# Side-chain changes in a minibinder against a YbaB/EbfC protein

The target was a YbaB/EbfC DNA-binding family protein from Actinocatenispora, possibly a single domain of it.

Target sequence: MEVAVTEEDPLSRIERTAKDTIARYQRFRAGTDGLTATATSPDNAVEVTVTPAGALRDLKLNPKAKQYPLDKLAATILAAAAAATTAASASYTDKAEEFLGPKLAGQVRQGLPTQLWKERP

Starting minibinder, 90 residues: SEPLPKREARELARRVVAGIVREYGFPVSDKAFRELVRTWSLLLSGELAPEDAMREYLETFAASSAGDPPEETLERATEAWKKYFKLVML

Folding the sequences together gives this model.
């Protein structure tokens, strides 16, 4: 098949497209490096910071947390972590759409873990 | 070269993708392999422009990585695609 190109050589268009695609991926990686989200319990007793994959990066217990029974404190931390994971994952997916477009962003989202917390060894 | 009928395009696409994967040692999943074959088939049948086929091909590598594909992997994939494009289309 002869490729009918009125203005530009097909190999040149291929080369530019490859460079542009790689550059978009590089920008996505740079834009998501270190991405986290923080969620706070309604009474501000607990603040949790997680990655899009749900990895815990920070946990802050404010003085009001001293008033919690331990089982309620644990539940509050888990709820905040779930909310933070949802927010971090959404932000990661928004970045994917911004830099990679809707098609590739959908594929990237399918690869994200949705578990609130990983089981301990 | 002229566009191939869909059946012949798919058969050649399978051989091309198998060659790329074998020659360059890309550890692609069955799903990724089928996506690469679909893209090459559309290129060979004239249904997809060469630059669009290149873009979809690279996106398949980016999406199929178990970790982050290193920049070198995408560059190697580009080299492989261009080599086979020259062999088959030119």

The site was largely helical. Target residues L11, I14, A18, I22 and Y25 formed a hydrophobic stripe, bordered by charged R13, E15, R24 and R29, with L104 and Q107 nearby. The binder faced this surface with helices 3 and 4.

All structures and binding effects here were computed, not measured, and may be mistaken. Each candidate was made from the current lead, the best design up to that point, and compared with it.

## 1. E56F, E59H, A62V and A63Y

In binder helix 3, E56 paired with target K103, E59 with target R24, and A62 and A63 touched target Y25 and Q107. Modeling suggested that the binder retained its affinity after these changes, which were not kept.

Both salt bridges disappeared, while F56, H59 and Y63 packed around target L104, Q107 and V108, and binder D52 took over the pairing with K103. Gains and losses may have cancelled.

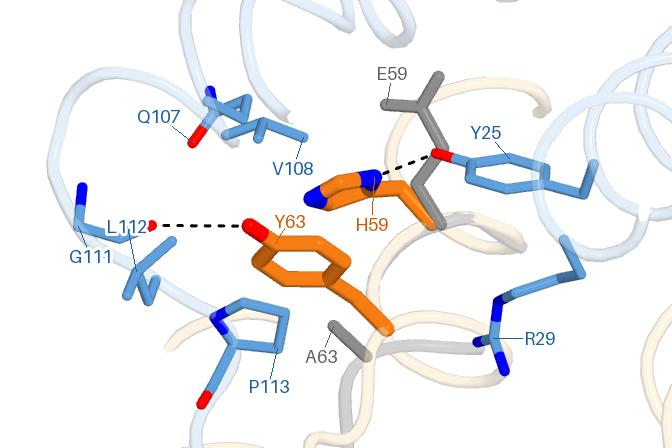
A63Y and E59H near target Y25, Q107 and V108, with old side chains overlaid in gray, new ones orange and target residues blue. The close-ups each come from a single predicted structure, whose polar contacts are dashed; the text goes by what most predictions agree on, which may be fewer bonds.

## 2. E51D

Binder E51, in helix 3, lay against target R13 and T17 and formed a salt bridge with the arginine. The predicted grip of the E51D variant loosened sharply, and it was dropped.

No reliable pose emerged. Aspartate keeps the charge but is one methylene shorter, so reach probably mattered.

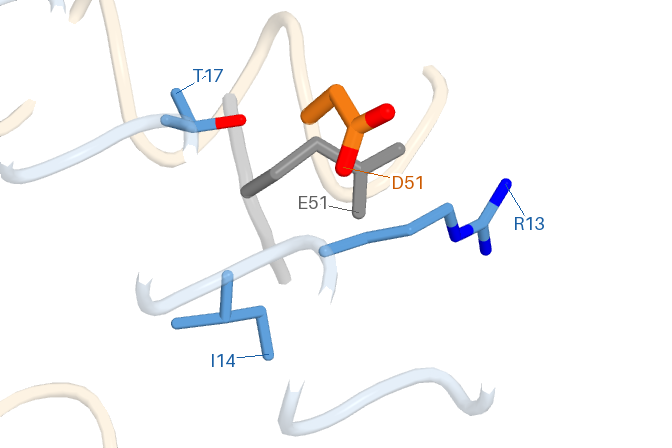
E51D beside target R13, I14 and T17.

## 3. E59K, E71R, L74Y and F85L

Binder E59 paired with target R24. In helix 4, E71 hydrogen-bonded to target Q26, while L74 and F85 covered opposite ends of the stripe. When all four were changed, modeled binding fell steeply, and the current lead stayed.

The complex could not be placed with confidence. Lysine may have repelled target R24, though disturbed hydrophobic packing was equally plausible.

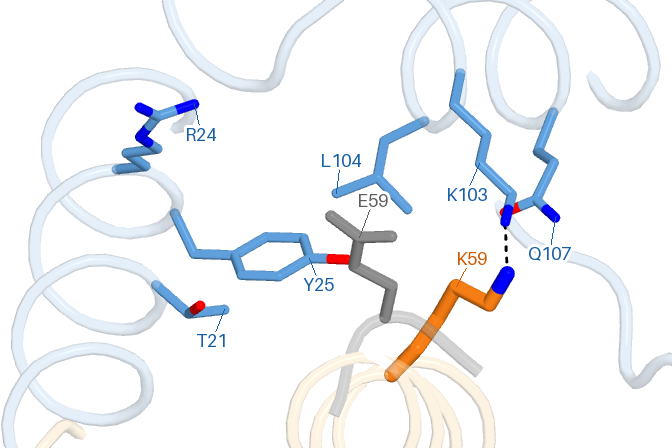
E59K near target R24, K103 and L104.

## 4. K31Q, M54K, R55Y and L58V

Binder K31, in helix 2, grazed target Q110. In helix 3, M54 touched target I14 and A18, R55 target T17, and L58 target A18 and T21. These changes were expected to lower affinity greatly and were discarded.

The binding geometry was uncertain. Burying lysine against the stripe could have been costly, but that change was not isolated.

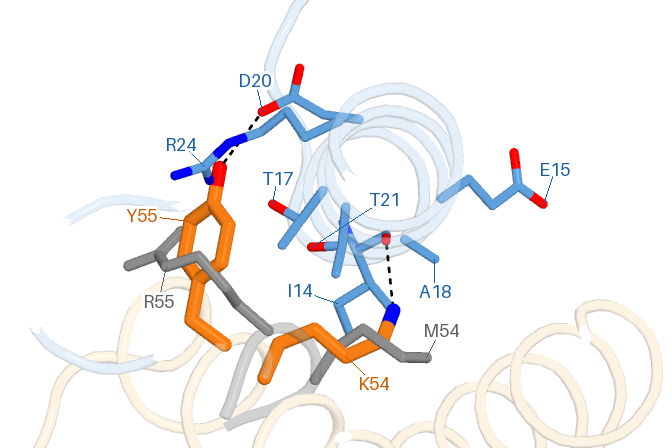
M54K and R55Y near target I14, T17 and A18.

## 5. E2F, G46W, L58R and A62L

Binder loop residues E2 and G46 had no lasting target contacts, whereas L58 and A62 sat on the stripe. With these changes included, the binder was predicted to fall far short of the current lead, which stayed.

No dependable pose resulted. A charged arginine facing target A18 was one possible cause.

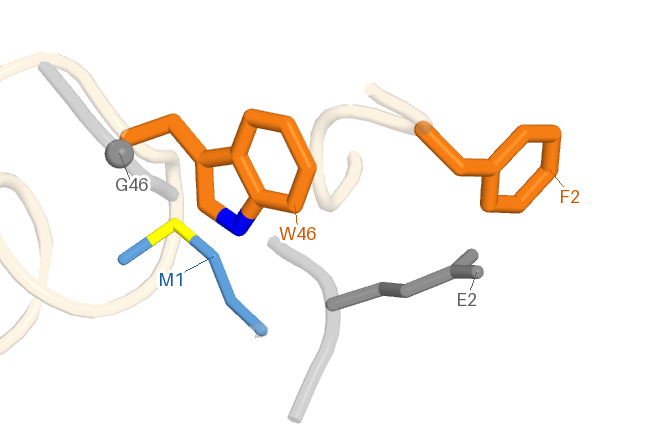
G46W and E2F with target M1, the variant overlaid on the earlier pose.

## 6. A62I

Binder A62, in helix 3, offered only a methyl group to target Y25. A62I yielded a much tighter predicted binder, which became the current lead.

Isoleucine still packed against the tyrosine, but the binder shifted. Its F85 reached target P10, E71 traded its hydrogen bond to target Q26 for packing on target I22, and E56 lost its salt bridge. The larger, branched side chain probably fitted the aromatic ring more fully.

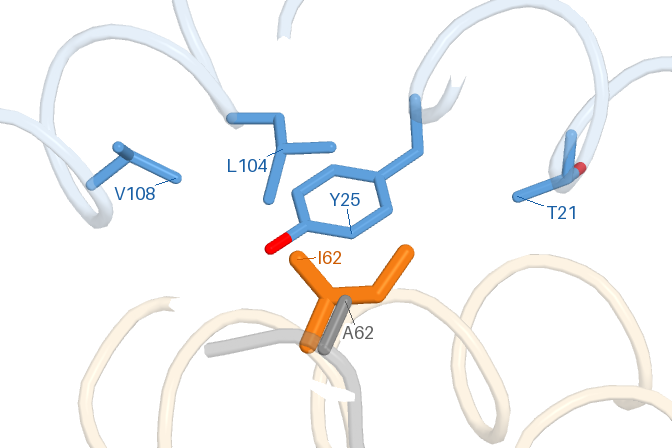
A62I among target T21, Y25, L104 and V108.

## 7. F26I, E51M, R55I and A66G

Binder E51 paired with target R13, and R55 touched target T17 near the like-charged R24. Loop residues F26 and A66 made no steady contact. Modeling suggested a large loss of affinity, and the changes were dropped.

New contacts could not be assigned. Methionine cannot form the salt bridge, a possible explanation in keeping with E51D.

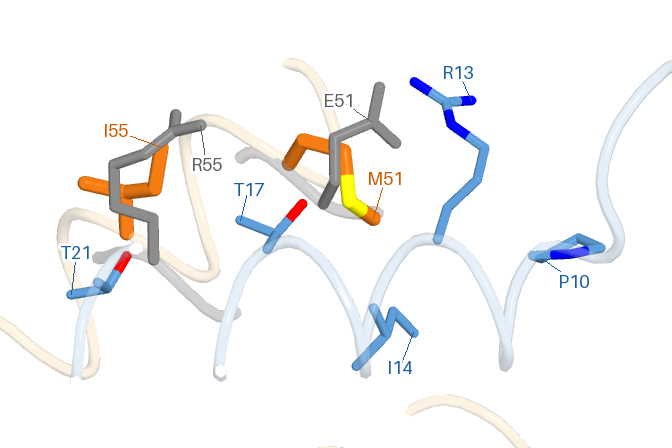
E51M and R55I near target R13, T17 and T21.

## 8. P27W, S29R, L58W and P69K

Binder L58 rested on target A18 and T21. Of the three loop residues, only P69 had a steady partner, target Y25. This variant's computed grip weakened greatly, leaving the current lead in place.

Its placement was unresolved. Tryptophan may have been too bulky between the helices, although the loop changes could have contributed.

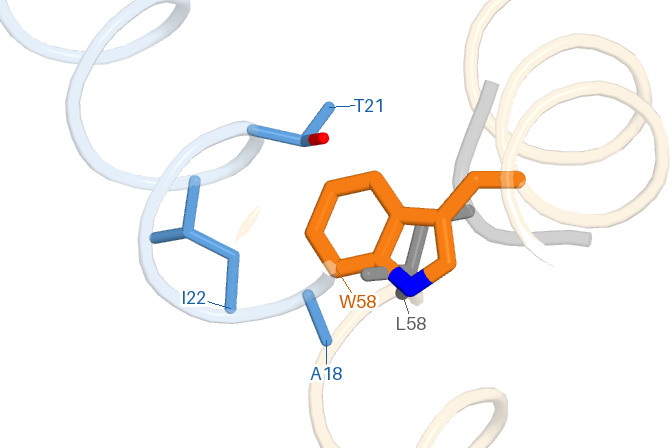
L58W facing target A18, T21 and I22.

## 9. E71V

Binder E71, in helix 4, packed against target I22 and Q26. When E71V was tried, modeled binding held about steady, and the change was not adopted.

Valine kept both contacts, suggesting that the charge was dispensable. Elsewhere, the backbone of binder P69 gained a hydrogen bond to target Y25, while binder D68 lost its salt bridge with target R29.

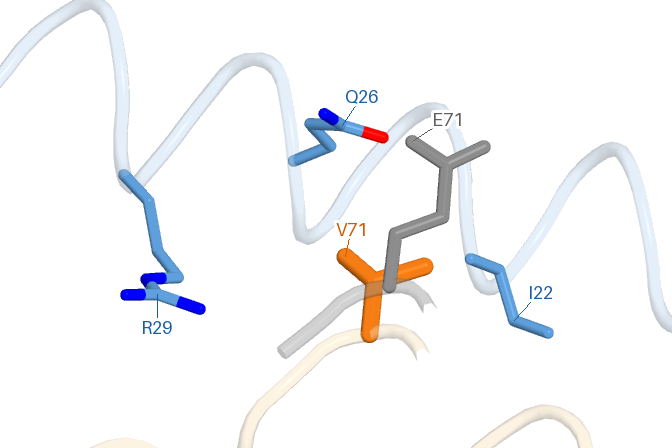
E71V near target I22, Q26 and R29.

## 10. L74F

Binder L74, in helix 4, touched target I22 and Y25. L74F was expected to leave affinity essentially intact and was not carried forward.

Phenylalanine met the same partners in a shifted pose. Binder I62 reached target L104, but binder P69, E71 and T78 lost packing. The ring apparently fitted without net benefit.

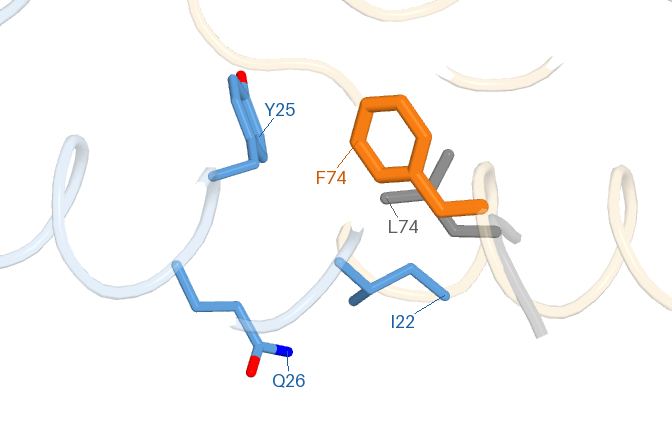
L74F against target I22, Y25 and Q26.

## 11. R55K, D68R, E71V and T78V

Binder R55 touched target T17, and loop residue D68 paired with target R29. In helix 4, E71 met target I22 and Q26, and T78 met target A18. Together the changes yielded a binder predicted to outbind the current lead, and all were kept.

R68 formed a salt bridge with target D33 and hydrogen bonds with target R29 and T32, despite the nearby positive charge. V71 packed against target Y25 and Q26, while K55 and V78 kept their partners. The new loop bonds or the less polar surface over target A18 may have helped, but neither was isolated.

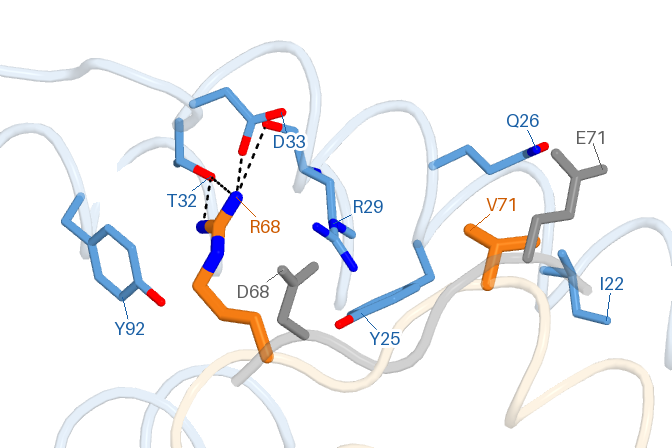
D68R and E71V near target Y25, Q26, R29 and D33.

## 12. Y24W, E51L, I62Q and R68Q

Binder Y24, in helix 1, had no steady partner. E51 paired with target R13, I62 touched target Y25 and L104, and R68 paired with target D33. These changes produced a far looser predicted binder and were discarded.

No trustworthy pose was available. Removing salt bridges while making a hydrophobic contact polar offered several possible causes.

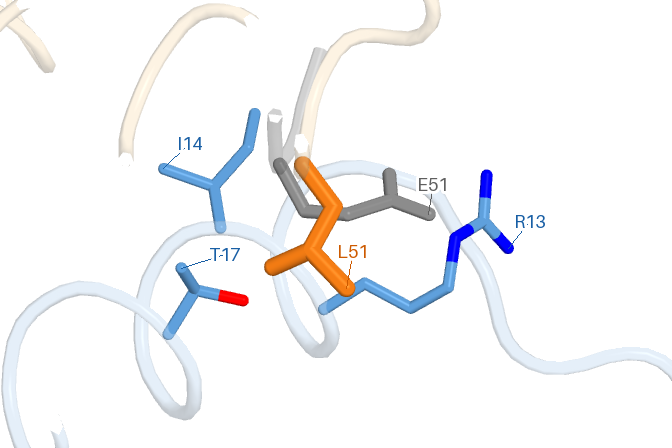
E51L near target R13, I14 and T17, overlaid on the earlier pose.

## 13. P69V

Binder loop residue P69 packed against target Y25 and made backbone hydrogen bonds to target Y25 and R29. Modeling suggested that the binder gained affinity upon P69V, and this candidate became the current lead.

Valine preserved those contacts. The backbones of binder A66 and G67 gained hydrogen bonds to target Y92 and Y25, respectively, and A66 reached target G111, although R68 lost some contacts. Removing proline's ring probably let the loop settle more closely.

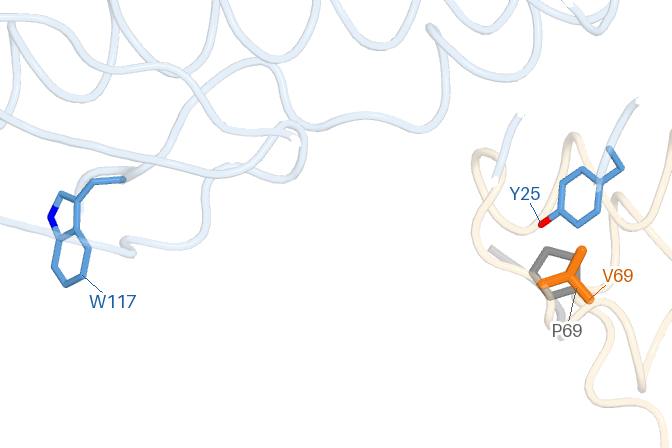
P69V with target Y25 and W117.

## 14. K55L, I62W, G67D and F85Q

Binder K55 lay near target R24, I62 touched target Y25 and L104, G67 bonded to target Y25 and Y92, and F85 covered target L11 and I14. The variant's predicted grip slackened considerably, and it was set aside.

In a shifted pose, L55 touched target T17 and T21, and W62 target Y25 and F28. D67 lost the glycine's hydrogen bonds, and Q85 only brushed target I14. These losses probably outweighed the new packing.

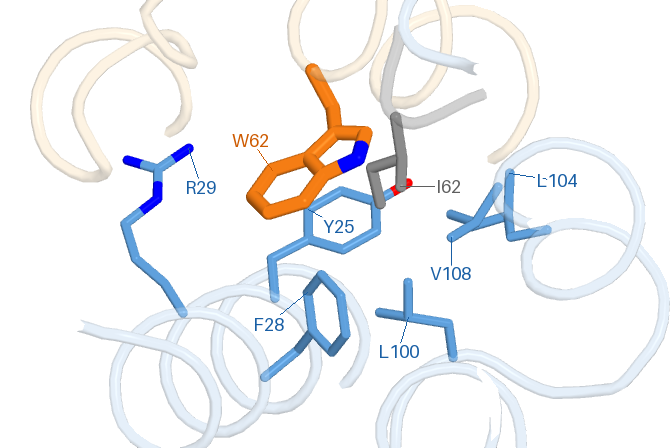
I62W among target Y25, F28 and L104.

## 15. M54Y, K55H, A66S and K82R

Binder M54 covered target I14 and A18, K55 neighbored target R24, A66 met target Y92 and G111, and K82 paired with target E15. When these changes were tried, computed binding dropped heavily, and the current lead remained.

Y54 and R82 kept their partners, H55 made only glancing contact, and S66 added a hydrogen bond to the target G111 backbone. However, binder P50 and W81 lost target I14, perhaps displaced by the bulky tyrosine.

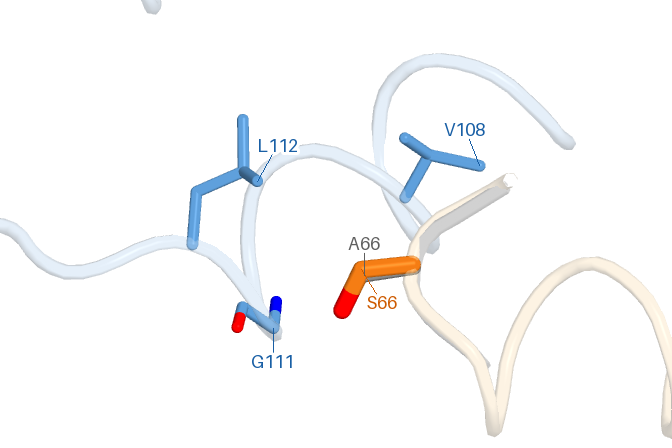
A66S beside target V108, G111 and L112.

## 16. P50L

Binder P50, in helix 3, touched target I14. P50L was expected to leave affinity about the same and was not retained.

Leucine also reached target P10 and R13, but binder F85 exchanged target I14 for P10. Packing seemed to be redistributed without improving.

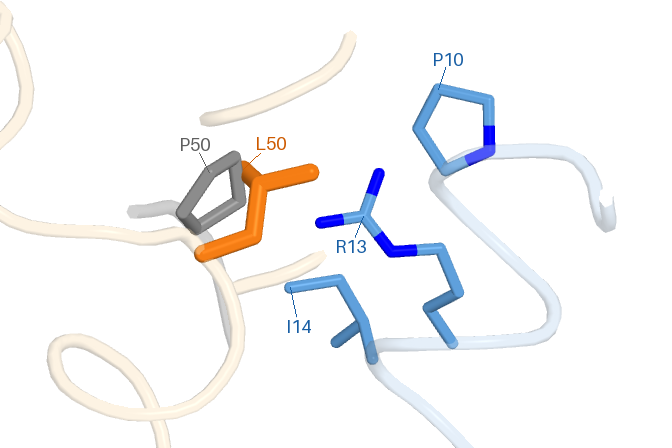
P50L near target P10, R13 and I14.

## 17. I62F, A66F, V69I and E75D

Binder I62 and V69 touched target Y25, A66 met target Y92 and G111, and E75, in helix 4, grazed target I22. With these changes, the binder was predicted to trail the current lead by a wide margin, so none was kept.

Packing partners persisted, but binder positions 66 and 67 lost their backbone hydrogen bonds to target Y92. Added bulk may have pushed the loop out of position.

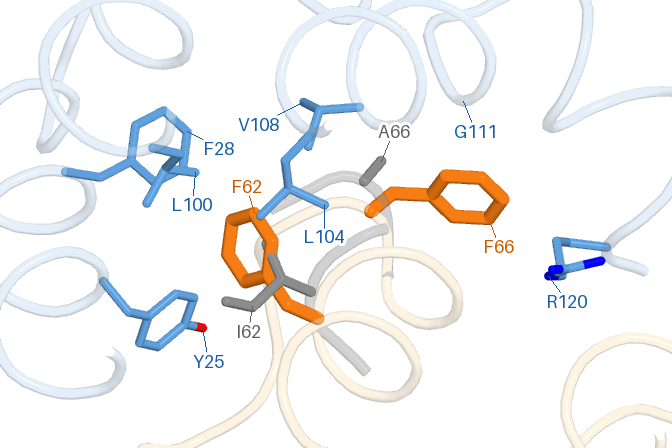
A66F and I62F near target Y25, L104 and G111.

## 18. K55R

Binder K55, in helix 3, sat near the like-charged target R24. K55R yielded a predicted equivalent of the current lead, and lysine stayed.

Arginine regained contact with target T17. The similar outcome suggested that R55K had contributed little to candidate 11.

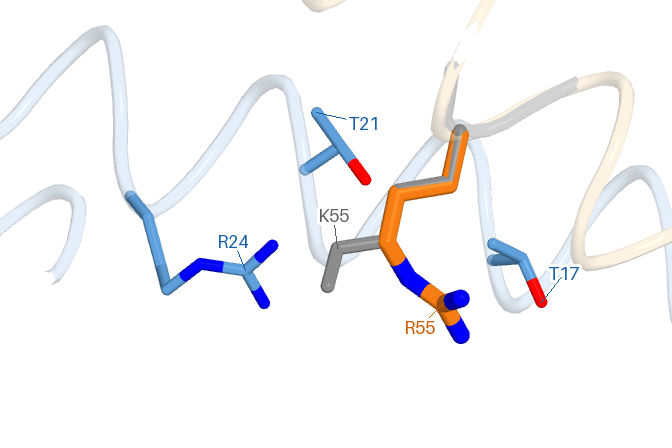
K55R near target T17, T21 and R24.

## The final design and the target's preferences

Candidate 13 was the best overall, with far better predicted binding than the start. It carried R55K, A62I, D68R, P69V, E71V and T78V.

Final sequence: SEPLPKREARELARRVVAGIVREYGFPVSDKAFRELVRTWSLLLSGELAPEDAMKEYLETFIASSAGRVPVETLERAVEAWKKYFKLVML

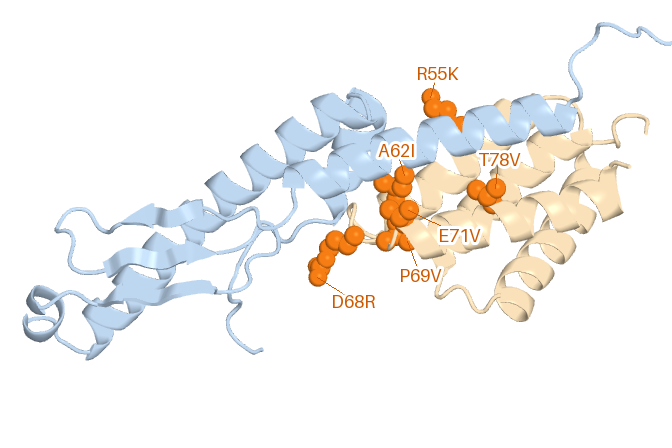
The final complex, with the target pale blue, the binder pale orange and side chains that differ from the start as orange spheres.

The predictions favored hydrophobic cover over the target's stripe, supplied by binder M54, L58, L74, V78, W81 and F85. Around target Y25, they favored isoleucine at binder position 62 and valine at 69, each supported by a single change. Small residues at 66 and 67 appeared to suit backbone bonding to target Y92. At the edges, binder E51 paired with target R13 and binder K82 with target E15.

The clearest thing to avoid was shortening binder E51. Replacing binder M54, L58 or F85, or putting leucine, glutamine or an aromatic residue at 62, also accompanied large predicted losses, though always alongside other changes. Binder positions 50, 55, 71 and 74 tolerated the single changes tried, and extra contacts alone did not ensure tighter predicted binding.